# Nanobody design against mitochondrial ribosomal protein S34

The binder covered a surface made largely of loops, with some strand, where aromatic side chains lay among lysines and an arginine. That surface belonged to mitochondrial ribosomal protein S34 from *Chloropicon roscoffensis*, possibly a single domain of it, and the binder was a 114-residue nanobody.

Target: MAAPLKQGVKLFEIVKKLPGLGIGRTVTRVTWPSDSYWRIVDVKPKVDGNSGKIWGYKVWKGEKQTSDHCKVFGSAKKVWTLLPKDAHPEKL

Starting binder: QVQLVESGGGLVQAGGSLRLSCAASGSISSDDVMGWYRQAPGKQRELVAAIEGDGSTQYADSVKGRFTLSRDNAKNTVYLQMNSLKPEDTAVYYCNVESDGDYWGQGTQVTVSS

In silico complex, binder last:
């Protein structure tokens, strides 16, 4: 998943395969700098299990830009990749 | 590859209205997400409103019902109509385009006096 030429996927394709639908995990767009990402806060799949609504918060260059429960922008675009679990530890 | 020019900020009394404009130029698509963020002194930048390529909008809870975001795709311009302004709305307002990167305007000051 770390290859710079790899095309991204739709965000739901990532979260649907993750434990707990990826809540707590971070995702980014393949063109973004490394300290810019969304953290997934909630996911509500549709009946078919292959699409749904995804909420989280956006961090841009280390600064949180949105409320904690903001619908992820552009989630249907094929631009997303999953960041490693320890890339952006959540503050407690 | 995207340049953003904000306008329309200023000083206004509480209860008043302002209309912000953001004109985008360069490598812009109607699919790009456009919107407005704001930052008050000593606070983190926060989303105010965003509009997606399909026309769907999101608003911060603190501005719902008072602010309206609209988009003119022919001009690559978004407008933020701000009504019933409160002193808490005082901030620098930044236009944003989310595309192959994340592009920001220089900011326009909005000051709401009591």
């Amino acid at each position: 998943m770390a290859a710079p030429l790899k095309q991204g996927v739709k965000l739901f394709e990532i979260v649907k395969k993750l434990p707990g639908l990826g809540i707590g995990r971070t995702v980014t767009r393949v063109t973004w700098p490394s300290d810019s990402y969304w953290r997934i806060v909630d996911v509500k799949p549709k009946v078919d299990g292959n699409s749904g609504k995804i909420w989280g918060y956006k961090v841009w260059k280390g600064e949180k830009q949105t409320s904690d429960h903001c619908k992820v922008f552009g989630s249907a675009k094929k631009v997303w990749t999953l960041l490693p679990k320890d890339a952006h530890p959540e503050k407690l | 590859q995207v340049q953003l020019v904000e306008s329309g900020g200023g000083l206004v009394q509480a209860g008043g209205s302002l209309r912000l404009s953001c004109a985008a130029s360069g490598s812009i698509s109607s699919d790009d997400v456009m919107g407005w963020y704001r930052q008050a002194p000593g606070k983190q930048r926060e989303l105010v409103a965003a509009i997606e390529g399909d026309g769907s909008t999101q608003y911060a809870d603190s501005v719902k019902g008072r602010f309206t975001l609209s988009r003119d795709n022919a001009k690559n311009t978004v407008y933020l109509q701000m009504n019933s302004l409160k002193p808490e709305d005082t901030a620098v307002y930044y236009c944003n385009v989310e595309s192959d990167g994340d592009y920001w305007g220089q900011g326009t000051q909005v000051t709401v006096s009591s």

All structures and binding outcomes here were predicted by computer, and none was measured. Numbering runs sequentially along each chain and follows no antibody scheme. Each variant was built on, and compared with, the best design so far, called the template.

## 1. Position 99

With serine 99 to arginine, the binder was predicted to bind about equally well. Both versions of this CDR3 residue hydrogen-bonded to target Arg29 through the backbone, which may explain the tolerance. Binder Glu98 added a contact with Arg29, but the template stayed unchanged.

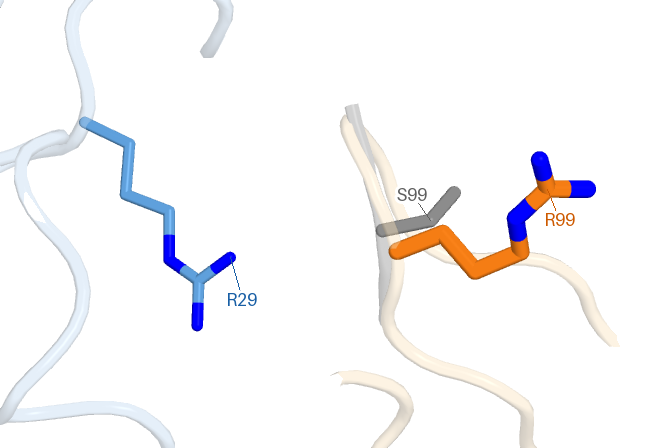
Serine 99 to arginine beside Arg29, with the old side chain gray, the new one orange and target residues blue. The close-ups each come from a single predicted structure, whose polar contacts are dashed; the text follows the consensus of the predictions, so the two can differ.

## 2. Position 32

The next edit was aspartate 32 to glutamate, and predicted binding was essentially unaffected. Either acid at this CDR1 position only grazed target Lys77, so the extra length offered no evident benefit. The edit was dropped.

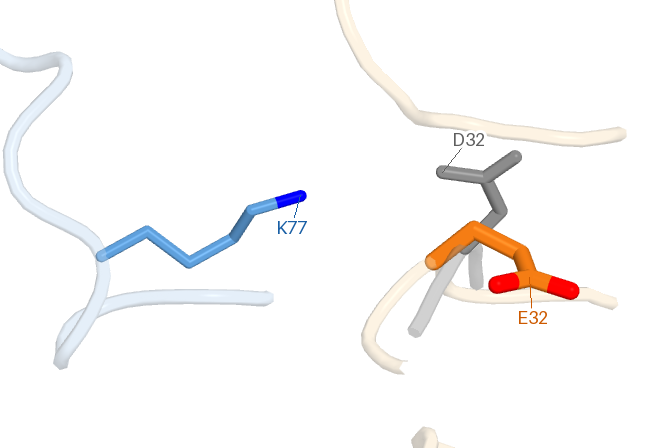
Aspartate 32 to glutamate near target Lys77.

## 3. Positions 31, 98 and 100

After aspartate 31 to tyrosine, glutamate 98 to tyrosine and aspartate 100 to serine, the modelled hold was looser. No reliable binding arrangement emerged. In the template, Glu98 formed salt bridges with target Arg29 and Lys58, while the backbones of Asp31 and Asp100 bonded to target Lys77 and Thr31, respectively. Removing three acids opposite a basic surface probably hurt, and the set was discarded.

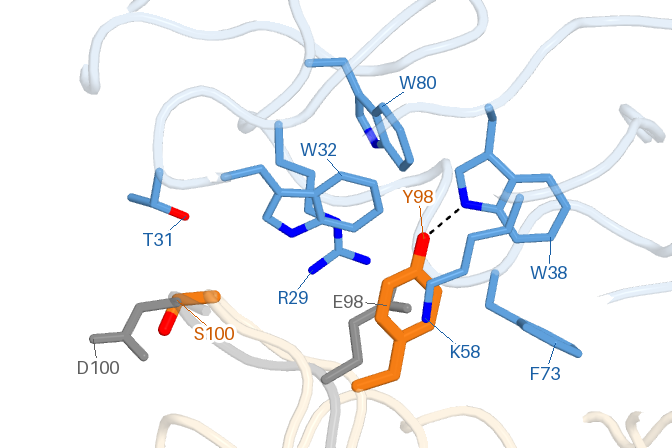
Glutamate 98 to tyrosine and aspartate 100 to serine among target residues including Arg29, Thr31 and Lys58.

## 4. Positions 50, 98 and 100

Alanine 50 to serine, glutamate 98 to phenylalanine and aspartate 100 to histidine sent predicted affinity sharply down. The variant could not be placed with confidence and was rejected. Serine added polarity where CDR2's Ala50 had met target Phe73, and phenylalanine could not replace Glu98's salt bridges, but no single cause was isolated.

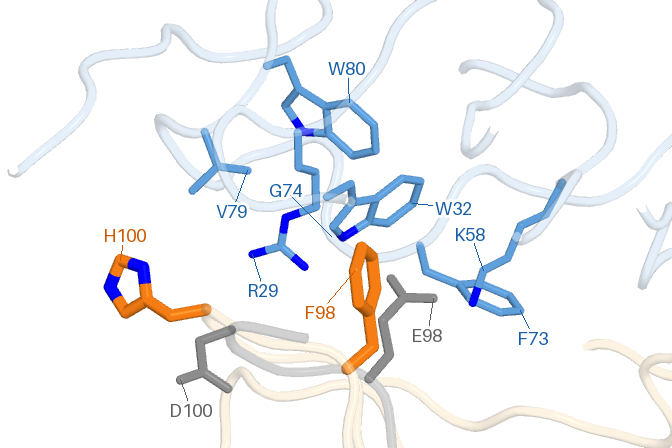
Glutamate 98 to phenylalanine and aspartate 100 to histidine, with target residues including Arg29, Trp32, Lys58 and Phe73.

## 5. Position 33

With valine 33 to leucine, the binder was expected to bind worse. Val33 in CDR1 had rested against target Phe73, whereas the leucine variant had no dependable pose. Both residues are hydrophobic, so leucine's longer reach probably crowded the ring. Valine stayed.

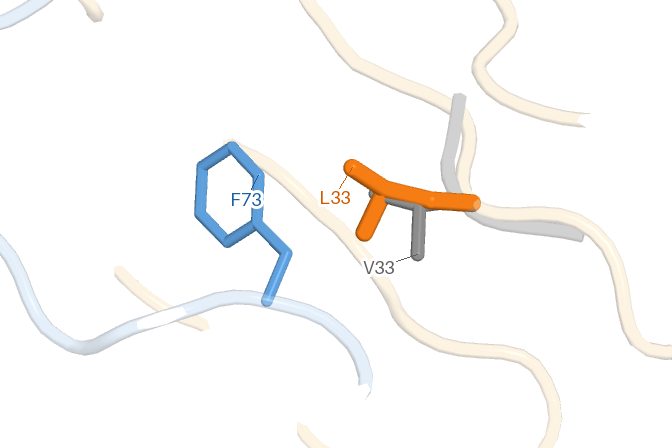
Valine 33 to leucine next to target Phe73.

## 6. Positions 50, 100 and 102

This variant combined alanine 50 to proline, aspartate 100 to histidine and aspartate 102 to leucine, and computed binding was diminished. Its placement was uncertain. Leucine could not keep Asp102's salt bridge to target Lys58, proline may have distorted the strand facing target Phe73, and histidine changed the residue against target Thr31. Any could have contributed, and none was kept.

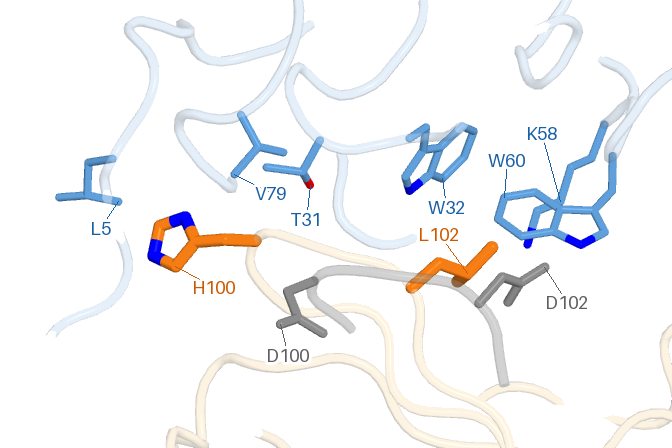
Aspartate 100 to histidine and aspartate 102 to leucine near target Thr31, Trp32, Lys58 and Trp60.

## 7. Position 102

After aspartate 102 to asparagine, the binder was predicted to hold more tightly. This CDR3 residue traded its salt bridge with target Lys58 for hydrogen bonds to Lys58 and Gln65, while staying against Trp60. Binder Asp32 also gained a salt bridge to target Lys77. An amide, which both donates and accepts hydrogen bonds, seemed to suit the site better than an acid. This variant became the template.

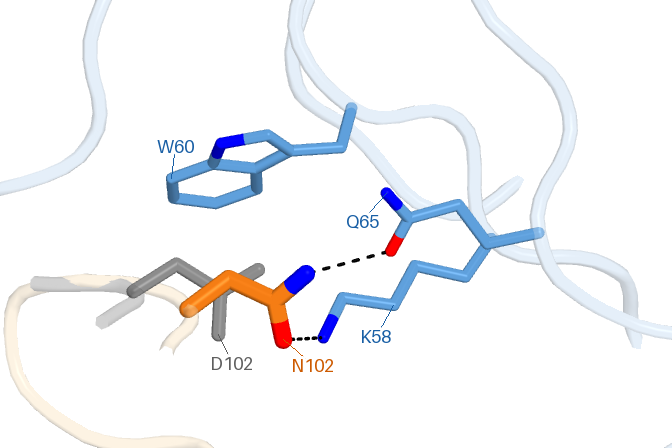
Aspartate 102 to asparagine among target Lys58, Trp60 and Gln65.

## 8. Positions 33, 58 and 101

Valine 33 to threonine, glutamine 58 to tyrosine and glycine 101 to tyrosine left predicted affinity flat. Thr33 still met target Phe73. Tyr58 gave up glutamine's bond to the target Lys71 backbone, instead bonding to Ser67 and touching Cys70 and Phe73. Tyr101 reached target Pro33 and Trp60 and bonded to Lys61, where glycine had made little contact. The framework gained bonds too, while binder Asp31 lost its bond to target Lys77. The added contacts brought no net advantage, so the template stood.

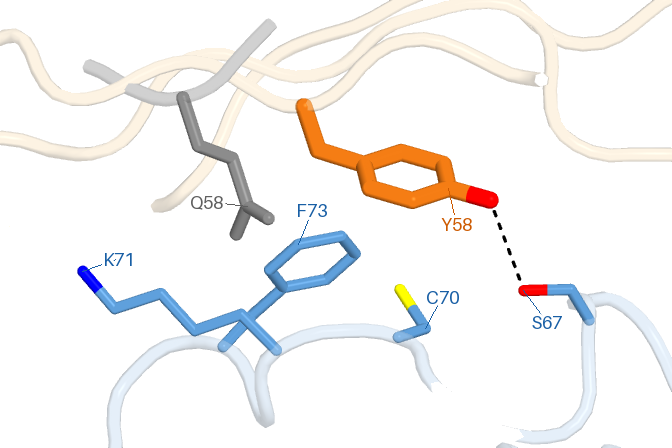
Glutamine 58 to tyrosine with target Ser67, Cys70, Lys71 and Phe73.

## 9. Position 58

With glutamine 58 to glutamate, the model predicted worse binding. This CDR2 residue touched target Lys71 and Phe73 but lost its hydrogen bond to the Lys71 backbone, plausibly because glutamate lacks the amide donor. Despite new framework contacts, binder Glu98 also lost its links to target Arg29 and Phe73. Glutamine was retained.

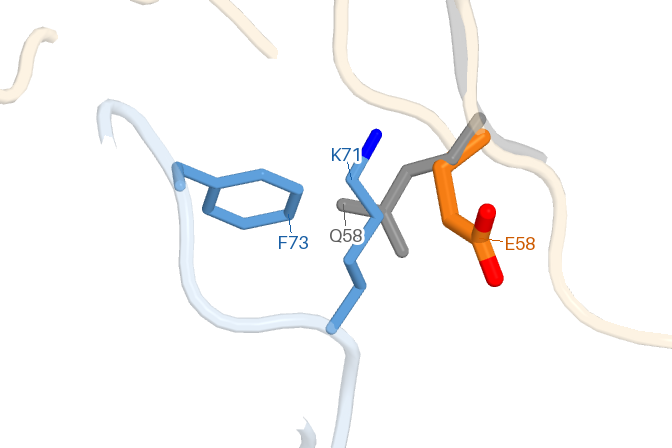
Glutamine 58 to glutamate beside target Lys71 and Phe73.

## 10. Position 58

Glutamine 58 to tyrosine was then examined alone, and it reduced predicted binding. The ring lay against target Lys71 without the backbone bond. Binder Glu52 gained a salt bridge to Lys71, but Asp100 lost hold of target Thr31. The edit was dropped; its companions in variant 8 may have offset its cost there.

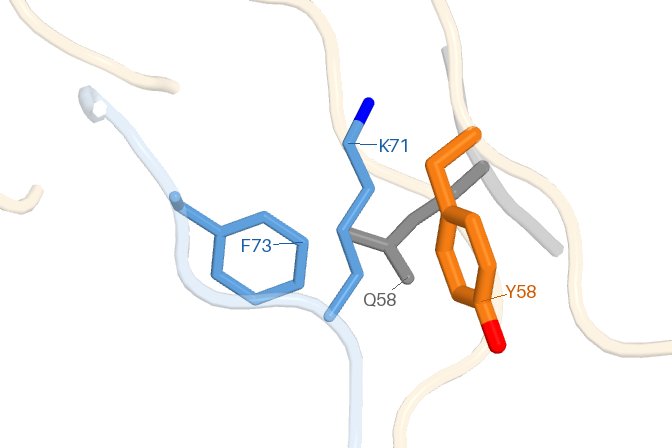
Glutamine 58 to tyrosine beside target Lys71 and Phe73.

## 11. Position 54

After aspartate 54 to asparagine, the modelled hold was about as tight as the template's. Neither residue at this CDR2 position made lasting contact with the target, so the charge apparently mattered little. Aspartate stayed.

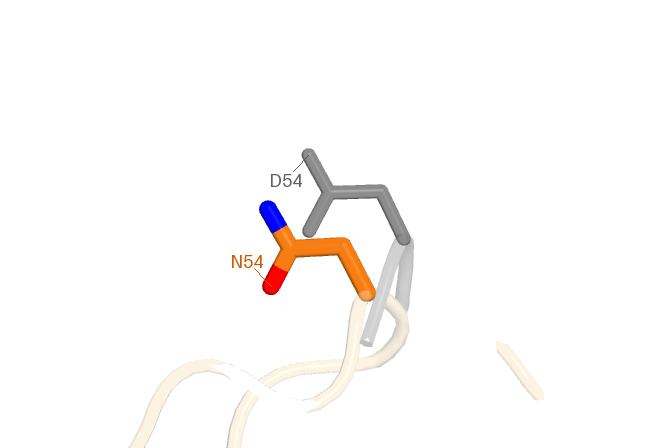
Aspartate 54 to asparagine, with no target residue close enough to draw.

## 12. Position 102

Asparagine 102 to lysine drove predicted affinity far down. The amide had bonded to target Lys58 and Gln65, whereas the lysine variant yielded no trustworthy complex. A long, positive side chain was probably repelled by Lys58, and the edit was rejected.

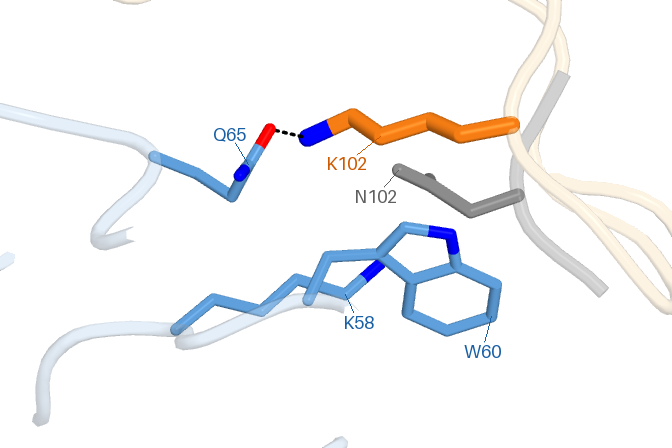
Asparagine 102 to lysine among target Lys58, Trp60 and Gln65.

## 13. Position 52

With glutamate 52 to tyrosine, the binder was expected to bind less well. Glu52 in CDR2 had bonded to the backbone of target Gly74. Tyrosine bonded to the Lys71 backbone instead and leaned on Lys71 and Phe73. Binder Gln58 and Glu98 gained contacts, but Asp31 lost its bond to target Lys77. The original bonds seemed worth more than the added aromatic surface, and glutamate stayed.

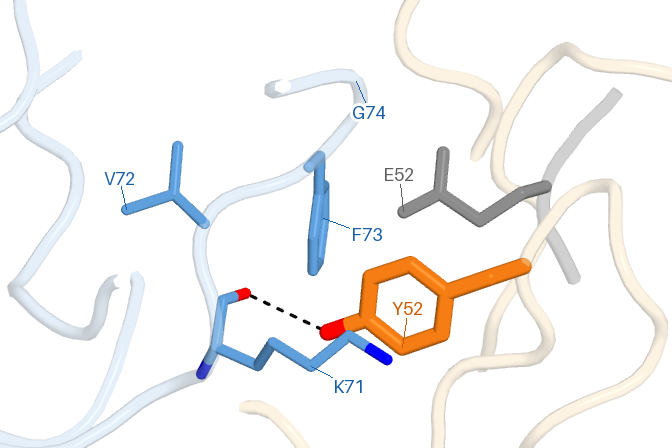
Glutamate 52 to tyrosine along target Lys71, Val72, Phe73 and Gly74.

## 14. Position 99

The next edit was serine 99 to asparagine, and predicted binding was greatly enhanced. Like serine in the template, asparagine made backbone bonds to target Arg29 and Trp32. Binder Arg45 and Leu47 gained contacts with target Ser67 and Cys70, respectively, while the Asp32 salt bridge and Asn102's bond to target Gln65 disappeared. These shifts did not explain so large a gain, though asparagine may have favored the bound shape of CDR3. This variant became the template.

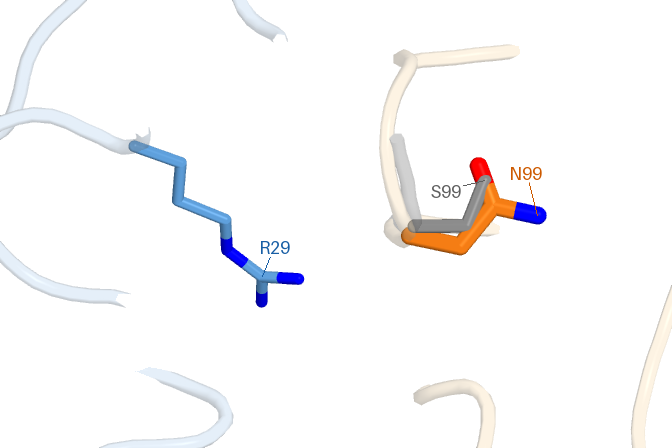
Serine 99 to asparagine beside target Arg29.

## 15. Positions 33, 57 and 102

After valine 33 to alanine, threonine 57 to valine and asparagine 102 to glutamine, the computed hold was tighter. Ala33 kept touching target Phe73, and position 57 remained clear of the target. The longer Gln102 bonded to both Lys58 and Gln65 of the target and lay against Lys58 and Trp60. Binder Asp32 regained its salt bridge, Glu52 reached target Phe73, and Glu98 bonded to target Trp38. All three edits entered the template, their separate shares unknown.

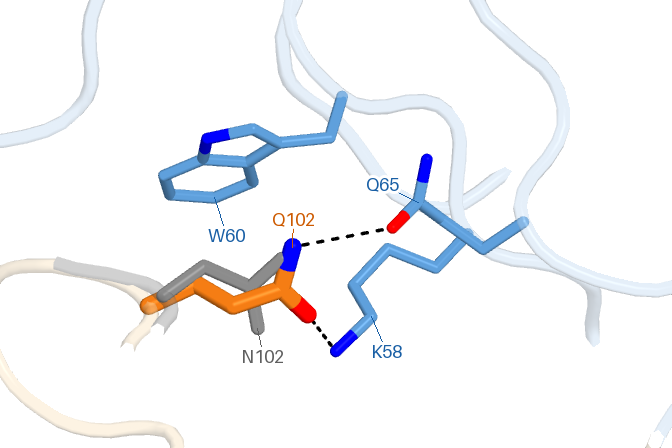
Asparagine 102 to glutamine among target Lys58, Trp60 and Gln65.

## 16. Position 57

Reverting valine 57 to threonine left predicted affinity level. Neither residue engaged the target steadily, which suggested that the previous gain came from position 33, position 102 or both. Valine remained in the template.

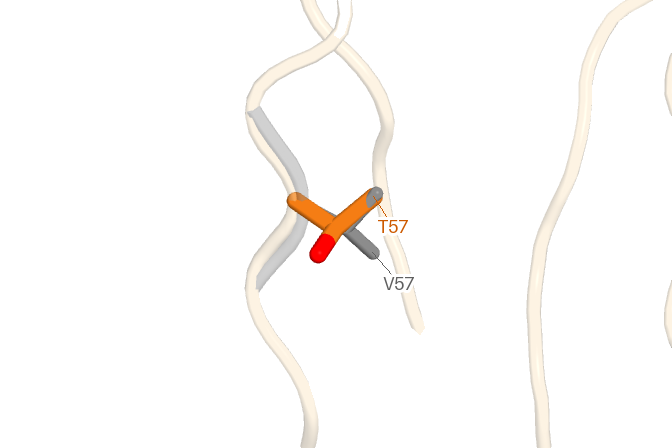
Valine 57 to threonine, with no target residue near enough to draw.

## 17. Position 98

With glutamate 98 to tyrosine alone, the binder was predicted to bind far worse. Glu98 had paired with target Arg29 and Lys58, bonded to Trp38 and nestled against Trp32, Trp38 and Phe73. The tyrosine variant had no credible pose, probably because a bulky, neutral ring could not satisfy that charged site. Glutamate stayed.

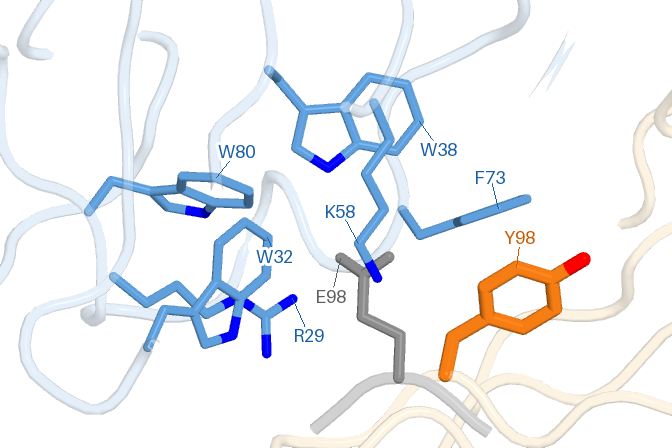
Glutamate 98 to tyrosine among target Arg29, Trp32, Trp38, Lys58, Phe73 and Trp80.

## The overall best design

Variant 15 was the best, with a confidently modelled interface and far better predicted binding than the start. It differed from the start at Ala33, Val57, Asn99 and Gln102.

Final binder: QVQLVESGGGLVQAGGSLRLSCAASGSISSDDAMGWYRQAPGKQRELVAAIEGDGSVQYADSVKGRFTLSRDNAKNTVYLQMNSLKPEDTAVYYCNVENDGQYWGQGTQVTVSS

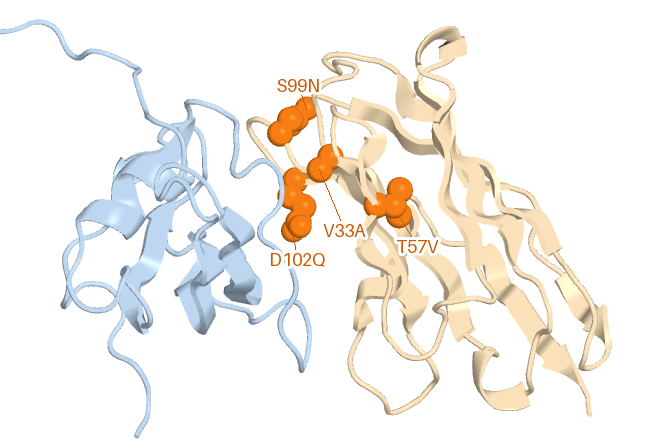
The final complex, with the target pale blue, the binder pale orange and side chains that differ from the start as orange spheres.

## What the target wanted

In CDR3, the predictions favored glutamate at 98 to pair with target Arg29 and Lys58, asparagine at 99, and a neutral amide at 102 beside target Lys58, Trp60 and Gln65. Binder Asp100 and Asp32 held target Thr31 and Lys77, respectively, though neither was shown to be essential.

Around target Phe73, they favored a small side chain at binder position 33, alongside the retained Leu47 and Ala50. Binder Glu52 and Gln58 supplied hydrogen bonds to the target backbone that substitutes did not usefully replace.

The predictions argued against an aromatic at 98, lysine at 102, leucine at 33, tyrosine at 52, and glutamate or a lone tyrosine edit at 58. Positions 54 and 57 tolerated the edits tried. Overall, well-placed charges and hydrogen bonds were favored over added bulk.